Researcher: What surface does this minibinder cover on its target, a PD-(D/E)XK nuclease family protein from Actinomycetes?

The target sequence is: AFHTWLEERFGAPRLLDVDELPGAADDDAAPDGELVELQERFLASEWADRVPVEVEVPFATVLAGVVVRGRMDAVFTAPGGRYDVVDWKTGRPPDGPAAEAAAVQLAAYRLAWAELAGVPVDRVRAAFHYVRSGVTVRPADLLDAEGLAALITGIPERLR

The starting binder, 64 residues long, is: SDEDDEELRALILIIFQLNMLINEGPSEEDFEELMEKIEEWKKQGLSVEEIAEKAMDEMERLVR

Modeller: It covers a largely hydrophobic surface with charged edges. The binder's first helix lies across helical target residues, including Pro97, Ala101, Val104, Leu151 and Ile152, and reaches a strand running from Val66 to Arg69. Its second helix approaches target Lys89, and its third meets target Pro156, Arg158 and Leu159. All structures and outcomes here are predicted rather than measured, so real binding may differ.

Researcher: In the binder's first helix, Ile14 rests against target Ala101, Val104 and Leu151. What does isoleucine 14 to tryptophan do?

Modeller: The modelled interaction gets much weaker, and the binder has no reliable placement. The large indole ring probably cannot fit where isoleucine sits.

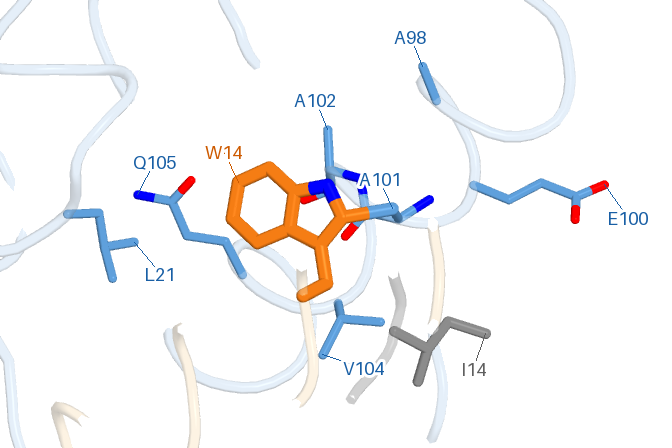
Isoleucine 14 to tryptophan near target Ala101 and Val104, with the old side chain gray, the new one orange and target residues blue. In every panel, a dashed line is a polar contact in that particular model; only those that persist from model to model count as bonds in the text.

Researcher: Glu53, in the third helix, forms a salt bridge with target Arg158. What about glutamate 53 to tyrosine?

Modeller: That design is far less likely to bind, by the model, and its position is uncertain. Neutral tyrosine cannot keep the salt bridge, which suggests that the charge matters.

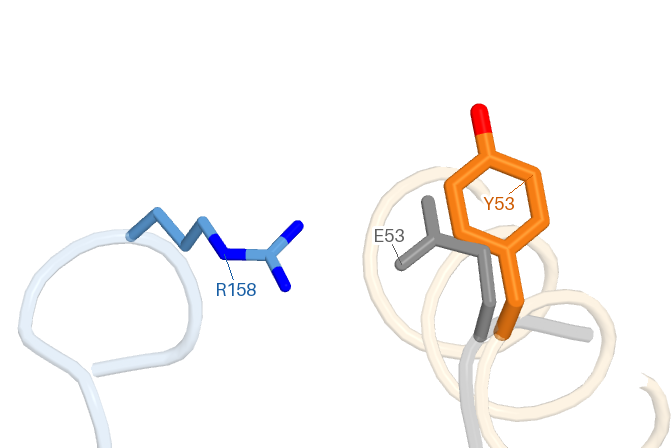
Glutamate 53 to tyrosine, beside target Arg158.

Researcher: Binder Asp57 pairs with the same arginine. How does aspartate 57 to glutamate fare?

Modeller: It is computed to be unfavorable, with no dependable arrangement of the complex. The charge is unchanged, so the extra methylene may put the carboxylate in a poorer position.

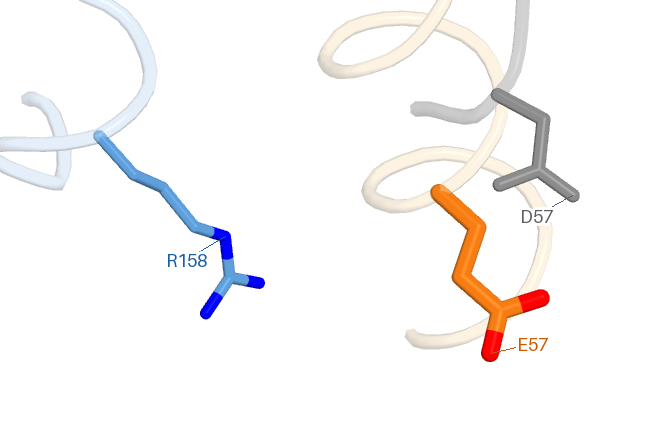
Aspartate 57 to glutamate, beside target Arg158.

Researcher: Take leucine 21 to tyrosine, asparagine 23 to glutamate and methionine 56 to isoleucine together. Leu21 touches target Val68 and shares a backbone hydrogen bond with Arg69. Asn23, in a loop, grazes target Leu159, while Met56 lies against target Pro156, Arg158 and Leu159.

Modeller: The modelled interface deteriorates sharply, leaving no trustworthy contacts to read. A larger ring at 21 or branching at 56 could disturb the fit, but the effects cannot be separated.

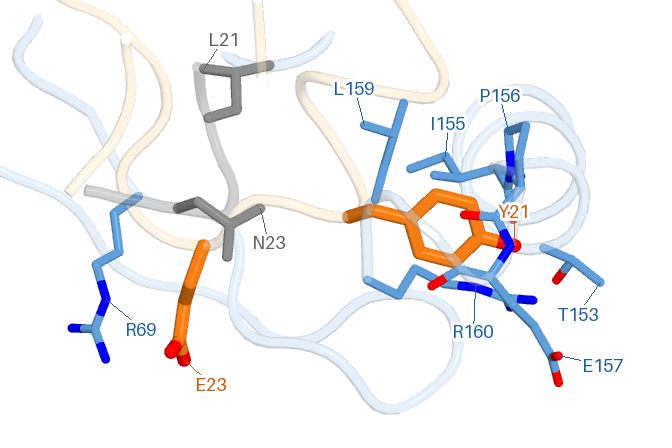
Leucine 21 to tyrosine and asparagine 23 to glutamate, laid onto the earlier design's pose near target Arg69 and Leu159.

Researcher: What about leucine 13 to phenylalanine, isoleucine 14 to methionine and glutamate 28 to glutamine? Leu13 covers target Pro97 and Ala98, and Ile14 sits by target Val104. Glu28, in the second helix, pairs with target Lys89 but lies near the like-charged Asp87.

Modeller: Predicted binding is much weaker, and no clear placement emerges. Any relief of repulsion may be outweighed by losing the salt bridge or reshaping the hydrophobic face.

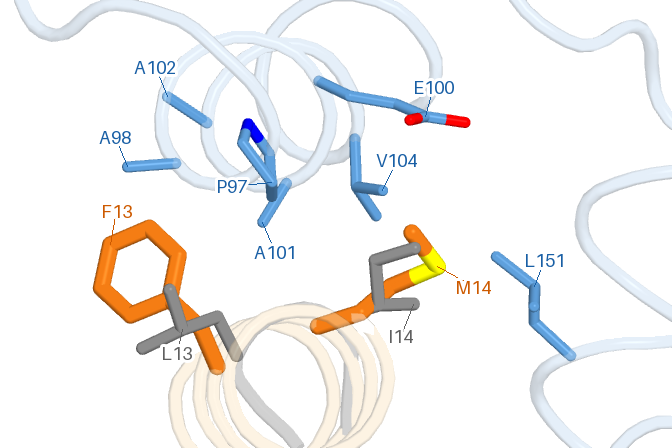
Isoleucine 14 to methionine and leucine 13 to phenylalanine, near target Pro97, Ala101 and Val104.

Researcher: Ile22 ends the first helix, touching target Val66 and Ile152. What follows from isoleucine 22 to tyrosine?

Modeller: The replacement is computed to be strongly unfavorable, and the binder's position becomes unclear. This spot between strand and helix probably suits a compact aliphatic group better than a long ring with a polar tip.

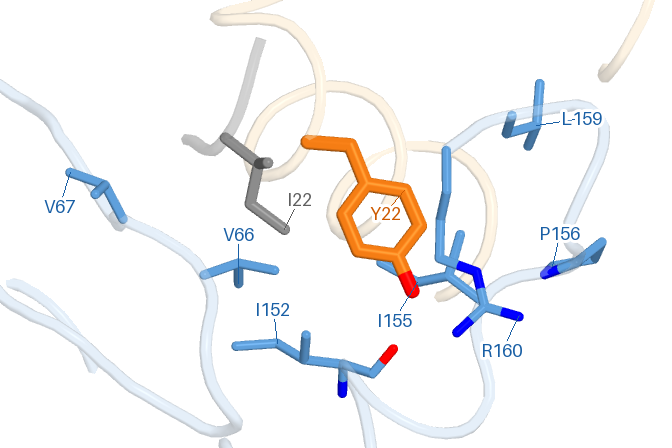
Isoleucine 22 to tyrosine, laid onto the earlier design's pose near target Val66 and Ile152.

Researcher: And methionine 56 to tryptophan alone, where the binder meets target Pro156, Arg158 and Leu159?

Modeller: By the model, binding becomes far less likely, with no convincing complex. Flexible methionine may follow this surface in a way that a rigid, bulky ring cannot.

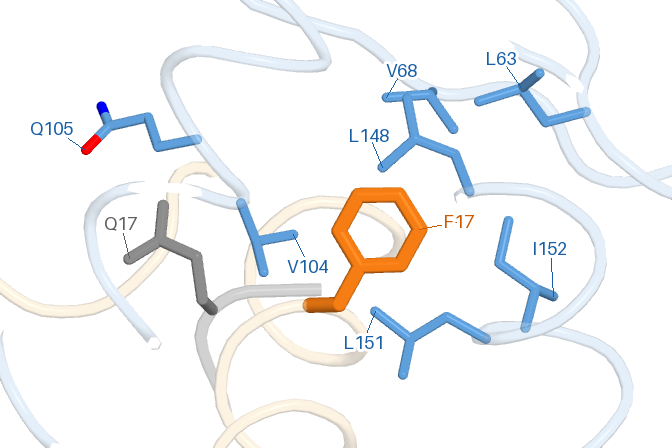
Glutamine 17 to phenylalanine, near target Val104 and Gln105.

Researcher: Before going further with position 56, consider the design pictured, which precedes it: glutamate 6 to glutamine, glutamine 17 to phenylalanine and glutamate 53 to arginine. Glu6 touches target Pro97, Gln17 meets target Ala101, Val104 and Gln105, and Glu53 pairs with target Arg158.

Modeller: The modelled interaction weakens greatly, and the placement is unreliable. Arginine at 53 may repel target Arg158, and phenylalanine may be too large at 17, though neither is isolated. The tryptophan at 56, by contrast, comes alone, so its loss belongs to that position.

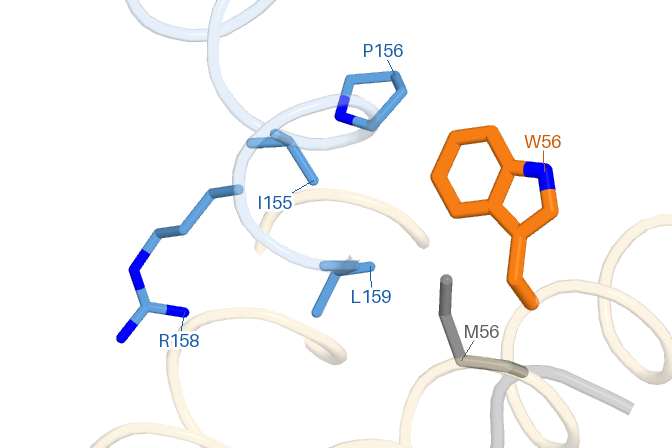
Methionine 56 to tryptophan, beside target Pro156, Arg158 and Leu159.

Researcher: What of leucine 13 to valine, leucine 18 to methionine and methionine 59 to tryptophan? Leu13 covers target Pro97 and Ala98, Leu18 nestles among target Val104, Leu151, Ile152 and Ile155, and Met59 touches target Leu159.

Modeller: The modelled interface deteriorates severely, with no settled arrangement. All the new residues are hydrophobic, so shape is a plausible cause, but the responsible replacement is unknown.

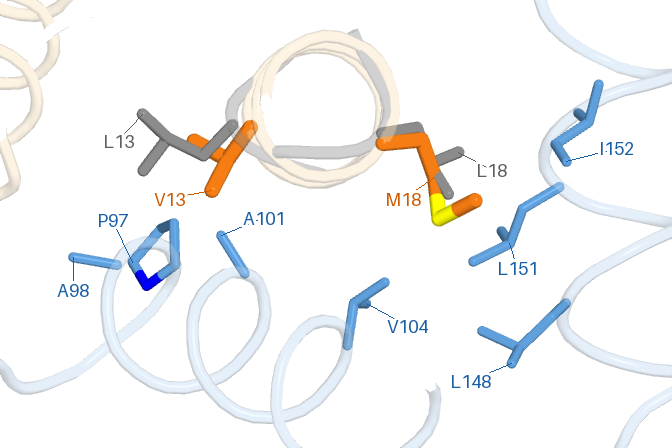
Leucine 18 to methionine and leucine 13 to valine, near target Pro97, Val104 and Ile152.

Researcher: Still on the starting binder, what does glutamine 17 to valine do at its contact with target Ala101, Val104 and Gln105?

Modeller: The modelled interaction gets much stronger, and this design becomes the current lead. Valine touches the same target residues. A small nonpolar side chain probably fits them without the cost of burying a polar amide. Val17 is carried forward.

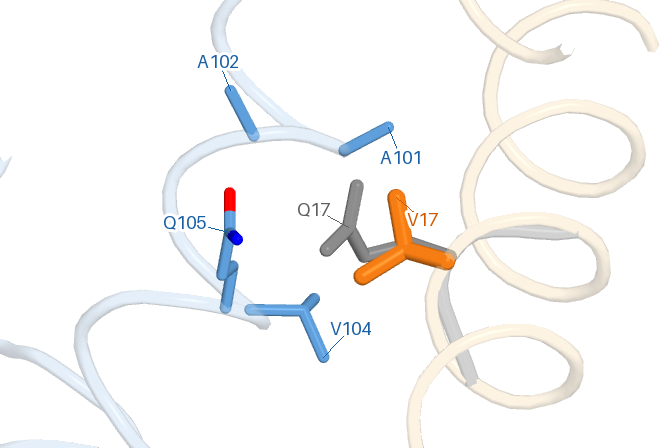
Glutamine 17 to valine, beside target Ala101, Val104 and Gln105.

Researcher: Now add asparagine 23 to tyrosine, glutamate 32 to aspartate and methionine 56 to tyrosine. Asn23 brushes target Leu159, Glu32 has no lasting target contact, and Met56 meets target Pro156, Arg158 and Leu159.

Modeller: Against the current lead, this is computed to be highly unfavorable. Tyr23 hydrogen bonds to the backbone of target Leu159, Asp32 stays unengaged, and Tyr56 lacks the contact with target Arg158. The binder shifts, leaving target Pro97 while making new contacts with Glu100, Ala101 and Ile155. The ring at 56 is a suspect, given the tryptophan result.

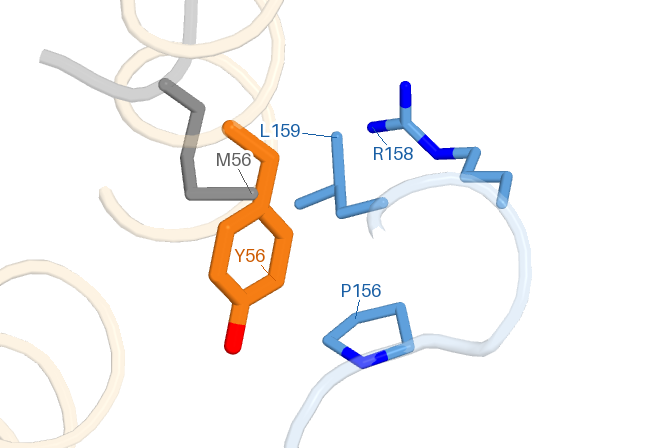
Methionine 56 to tyrosine, beside target Pro156, Arg158 and Leu159.

Researcher: How about arginine 9 to asparagine, leucine 21 to phenylalanine and asparagine 23 to glutamine? Arg9 and Asn23 only skim target Pro97 and Leu159, respectively, while Leu21 holds the target strand at Val68 and Arg69.

Modeller: The model makes this design far less likely to bind and cannot place it reliably. Both designs with a ring at 21 fare badly, hinting that leucine fits better, although each contains other replacements.

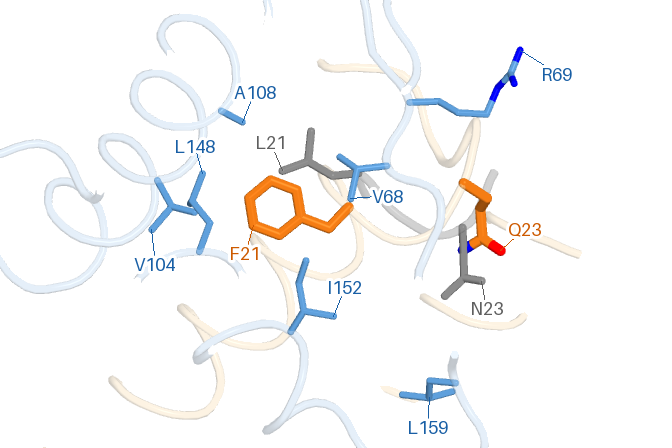
Leucine 21 to phenylalanine and asparagine 23 to glutamine, near target Val68, Arg69 and Leu159.

Researcher: Binder Glu6 and Ala10 both touch target Pro97, and Asn23 lightly meets target Leu159. What happens with glutamate 6 to methionine, alanine 10 to arginine and asparagine 23 to tryptophan?

Modeller: The modelled interaction becomes far weaker. Met6 has no stable partner, Arg10 hydrogen bonds to the backbone of target Gly154, and Trp23 lies on target Leu159 and bonds to its backbone. The binder moves, with Arg9 pairing with target Glu100 and Leu13 leaving target Pro97 and Ala98. A long arginine in alanine's place may displace the helix.

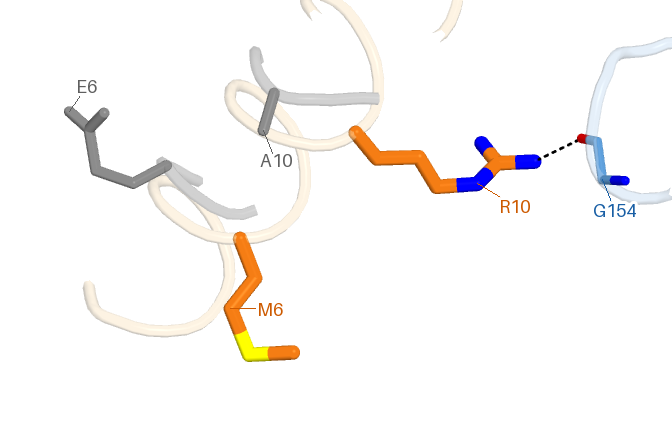
Alanine 10 to arginine and glutamate 6 to methionine, with target Gly154 and the old binder laid onto the new pose.

Researcher: Consider arginine 9 to leucine, asparagine 23 to tyrosine and lysine 37 to arginine. Arg9 and Asn23 make glancing contact with target Pro97 and Leu159, and Lys37, in the second helix, has no steady partner on the target.

Modeller: The modelled interface improves, and all three replacements join Val17 in the current lead. Leu9 settles against target Pro97, Tyr23 hydrogen bonds to the backbone of target Leu159, and Arg37 remains unengaged. These gains apparently outweigh losing the salt bridge from Glu24 to target Arg69, and the packing of Phe31 and Glu60 against target Ala101 and Arg158. No single replacement earns the credit, and Tyr23 also appears in an earlier, much poorer design.

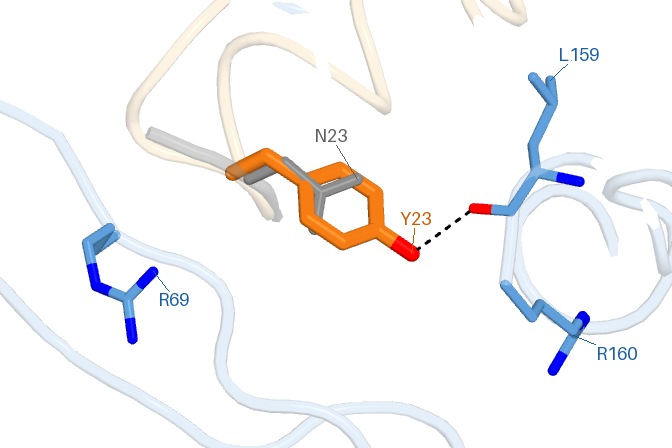
Asparagine 23 to tyrosine, near target Arg69, Leu159 and Arg160.

Researcher: With Leu9 against target Pro97, and Glu53 and Glu60 paired with target Arg158, what do leucine 9 to serine, glutamate 53 to glutamine and glutamate 60 to serine do?

Modeller: Together they are computed to be very unfavorable. Ser9 still touches target Pro97, but the salt bridges from 53 and 60 vanish. Met56 also leaves target Pro156, though Phe31 regains target Ala101. Reduced negative charge around target Arg158 is the likeliest explanation.

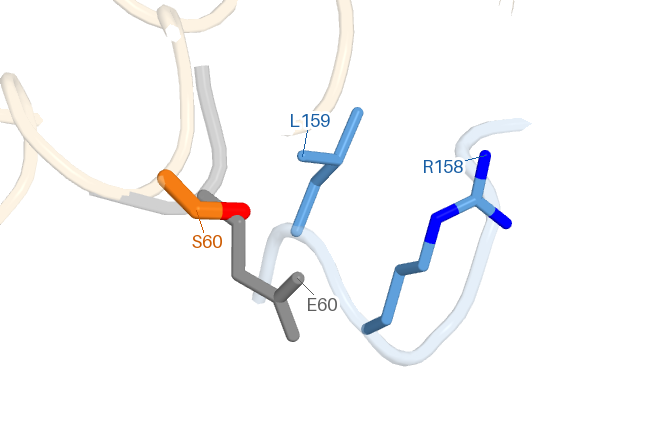
Glutamate 60 to serine, near target Arg158 and Leu159.

Researcher: What about glutamate 6 to glutamine, leucine 9 to proline and alanine 10 to glycine, all at positions touching target Pro97?

Modeller: The modelled interaction gets weaker. Gln6 and Gly10 keep only faint contact, and Pro9 has none that persists. Proline and glycine both tend to destabilize helices, so the start of the first helix may loosen.

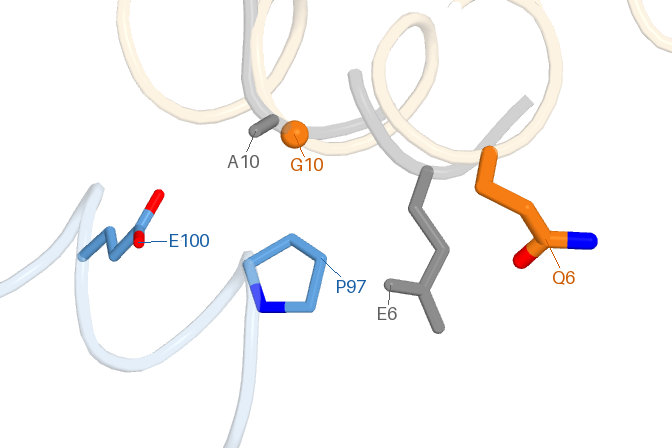
Alanine 10 to glycine and glutamate 6 to glutamine, near target Pro97 and Glu100.

Researcher: Take leucine 13 to methionine, methionine 20 to serine and methionine 59 to alanine. Leu13 covers target Pro97 and Ala98, Met20 grazes target Gln105, and Met59 rests on target Leu159.

Modeller: The modelled interface deteriorates greatly. Met13 keeps leucine's partners, but Ser20 and Ala59 lose touch. Tyr23 trades its hydrogen bond for contact with target Arg160, Glu53 loses its salt bridge, and Met56 leaves target Pro156. Shortening the methionines may remove support for this end of the interface.

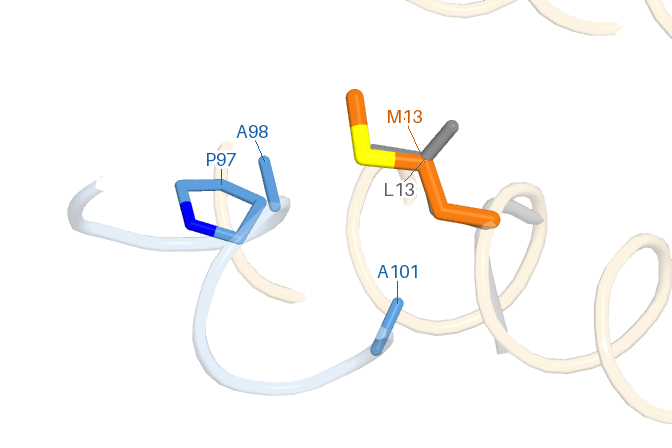
Leucine 13 to methionine, beside target Pro97, Ala98 and Ala101.

Researcher: And leucine 13 to tyrosine alone, at that same contact with target Pro97 and Ala98?

Modeller: Predicted binding is about unchanged, so the current lead stays. Tyrosine touches the same residues, suggesting that there is room for a ring but little to gain from one.

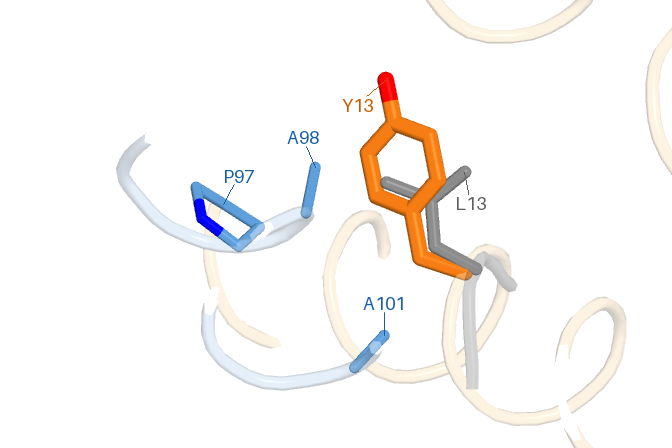
Leucine 13 to tyrosine, beside target Pro97, Ala98 and Ala101.

Researcher: Which design is best overall?

Modeller: It is the one combining glutamine 17 to valine, arginine 9 to leucine, asparagine 23 to tyrosine and lysine 37 to arginine. Its interface is confidently predicted, and by the model it is far more likely to bind than the starting design.

Its sequence is: SDEDDEELLALILIIFVLNMLIYEGPSEEDFEELMERIEEWKKQGLSVEEIAEKAMDEMERLVR

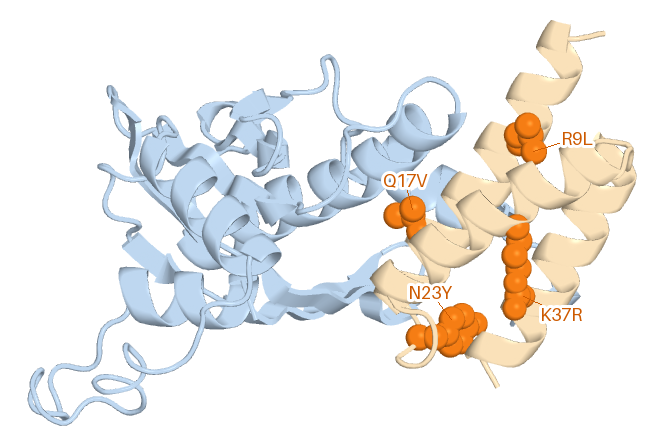
The whole final complex, with the target pale blue, the binder pale orange and side chains that differ from the start as orange spheres.

Researcher: What does this target want from a binder?

Modeller: The predictions favor a closely fitting aliphatic face on the first helix. Ile14, Val17, Leu18, Leu21 and Ile22 cover the surface around target Val104, Ile152 and Val68, with small, nonpolar Val17 giving the clearest gain. Near target Pro97, they favor an intact helix with Leu9 and Ala10, while position 13 accepts leucine or tyrosine. Around target Arg158 and Leu159, they favor acidic Glu53, Asp57 and Glu60, flexible Met56 and Met59, and a hydrogen bond from Tyr23, although several of these preferences rest on combined replacements.

They argue against large rings at binder positions 14, 22 and 56, removing the acid at 53 or lengthening the one at 57. Less certainly, they also disfavor rings at 17 and 21 and helix breakers at 9 and 10.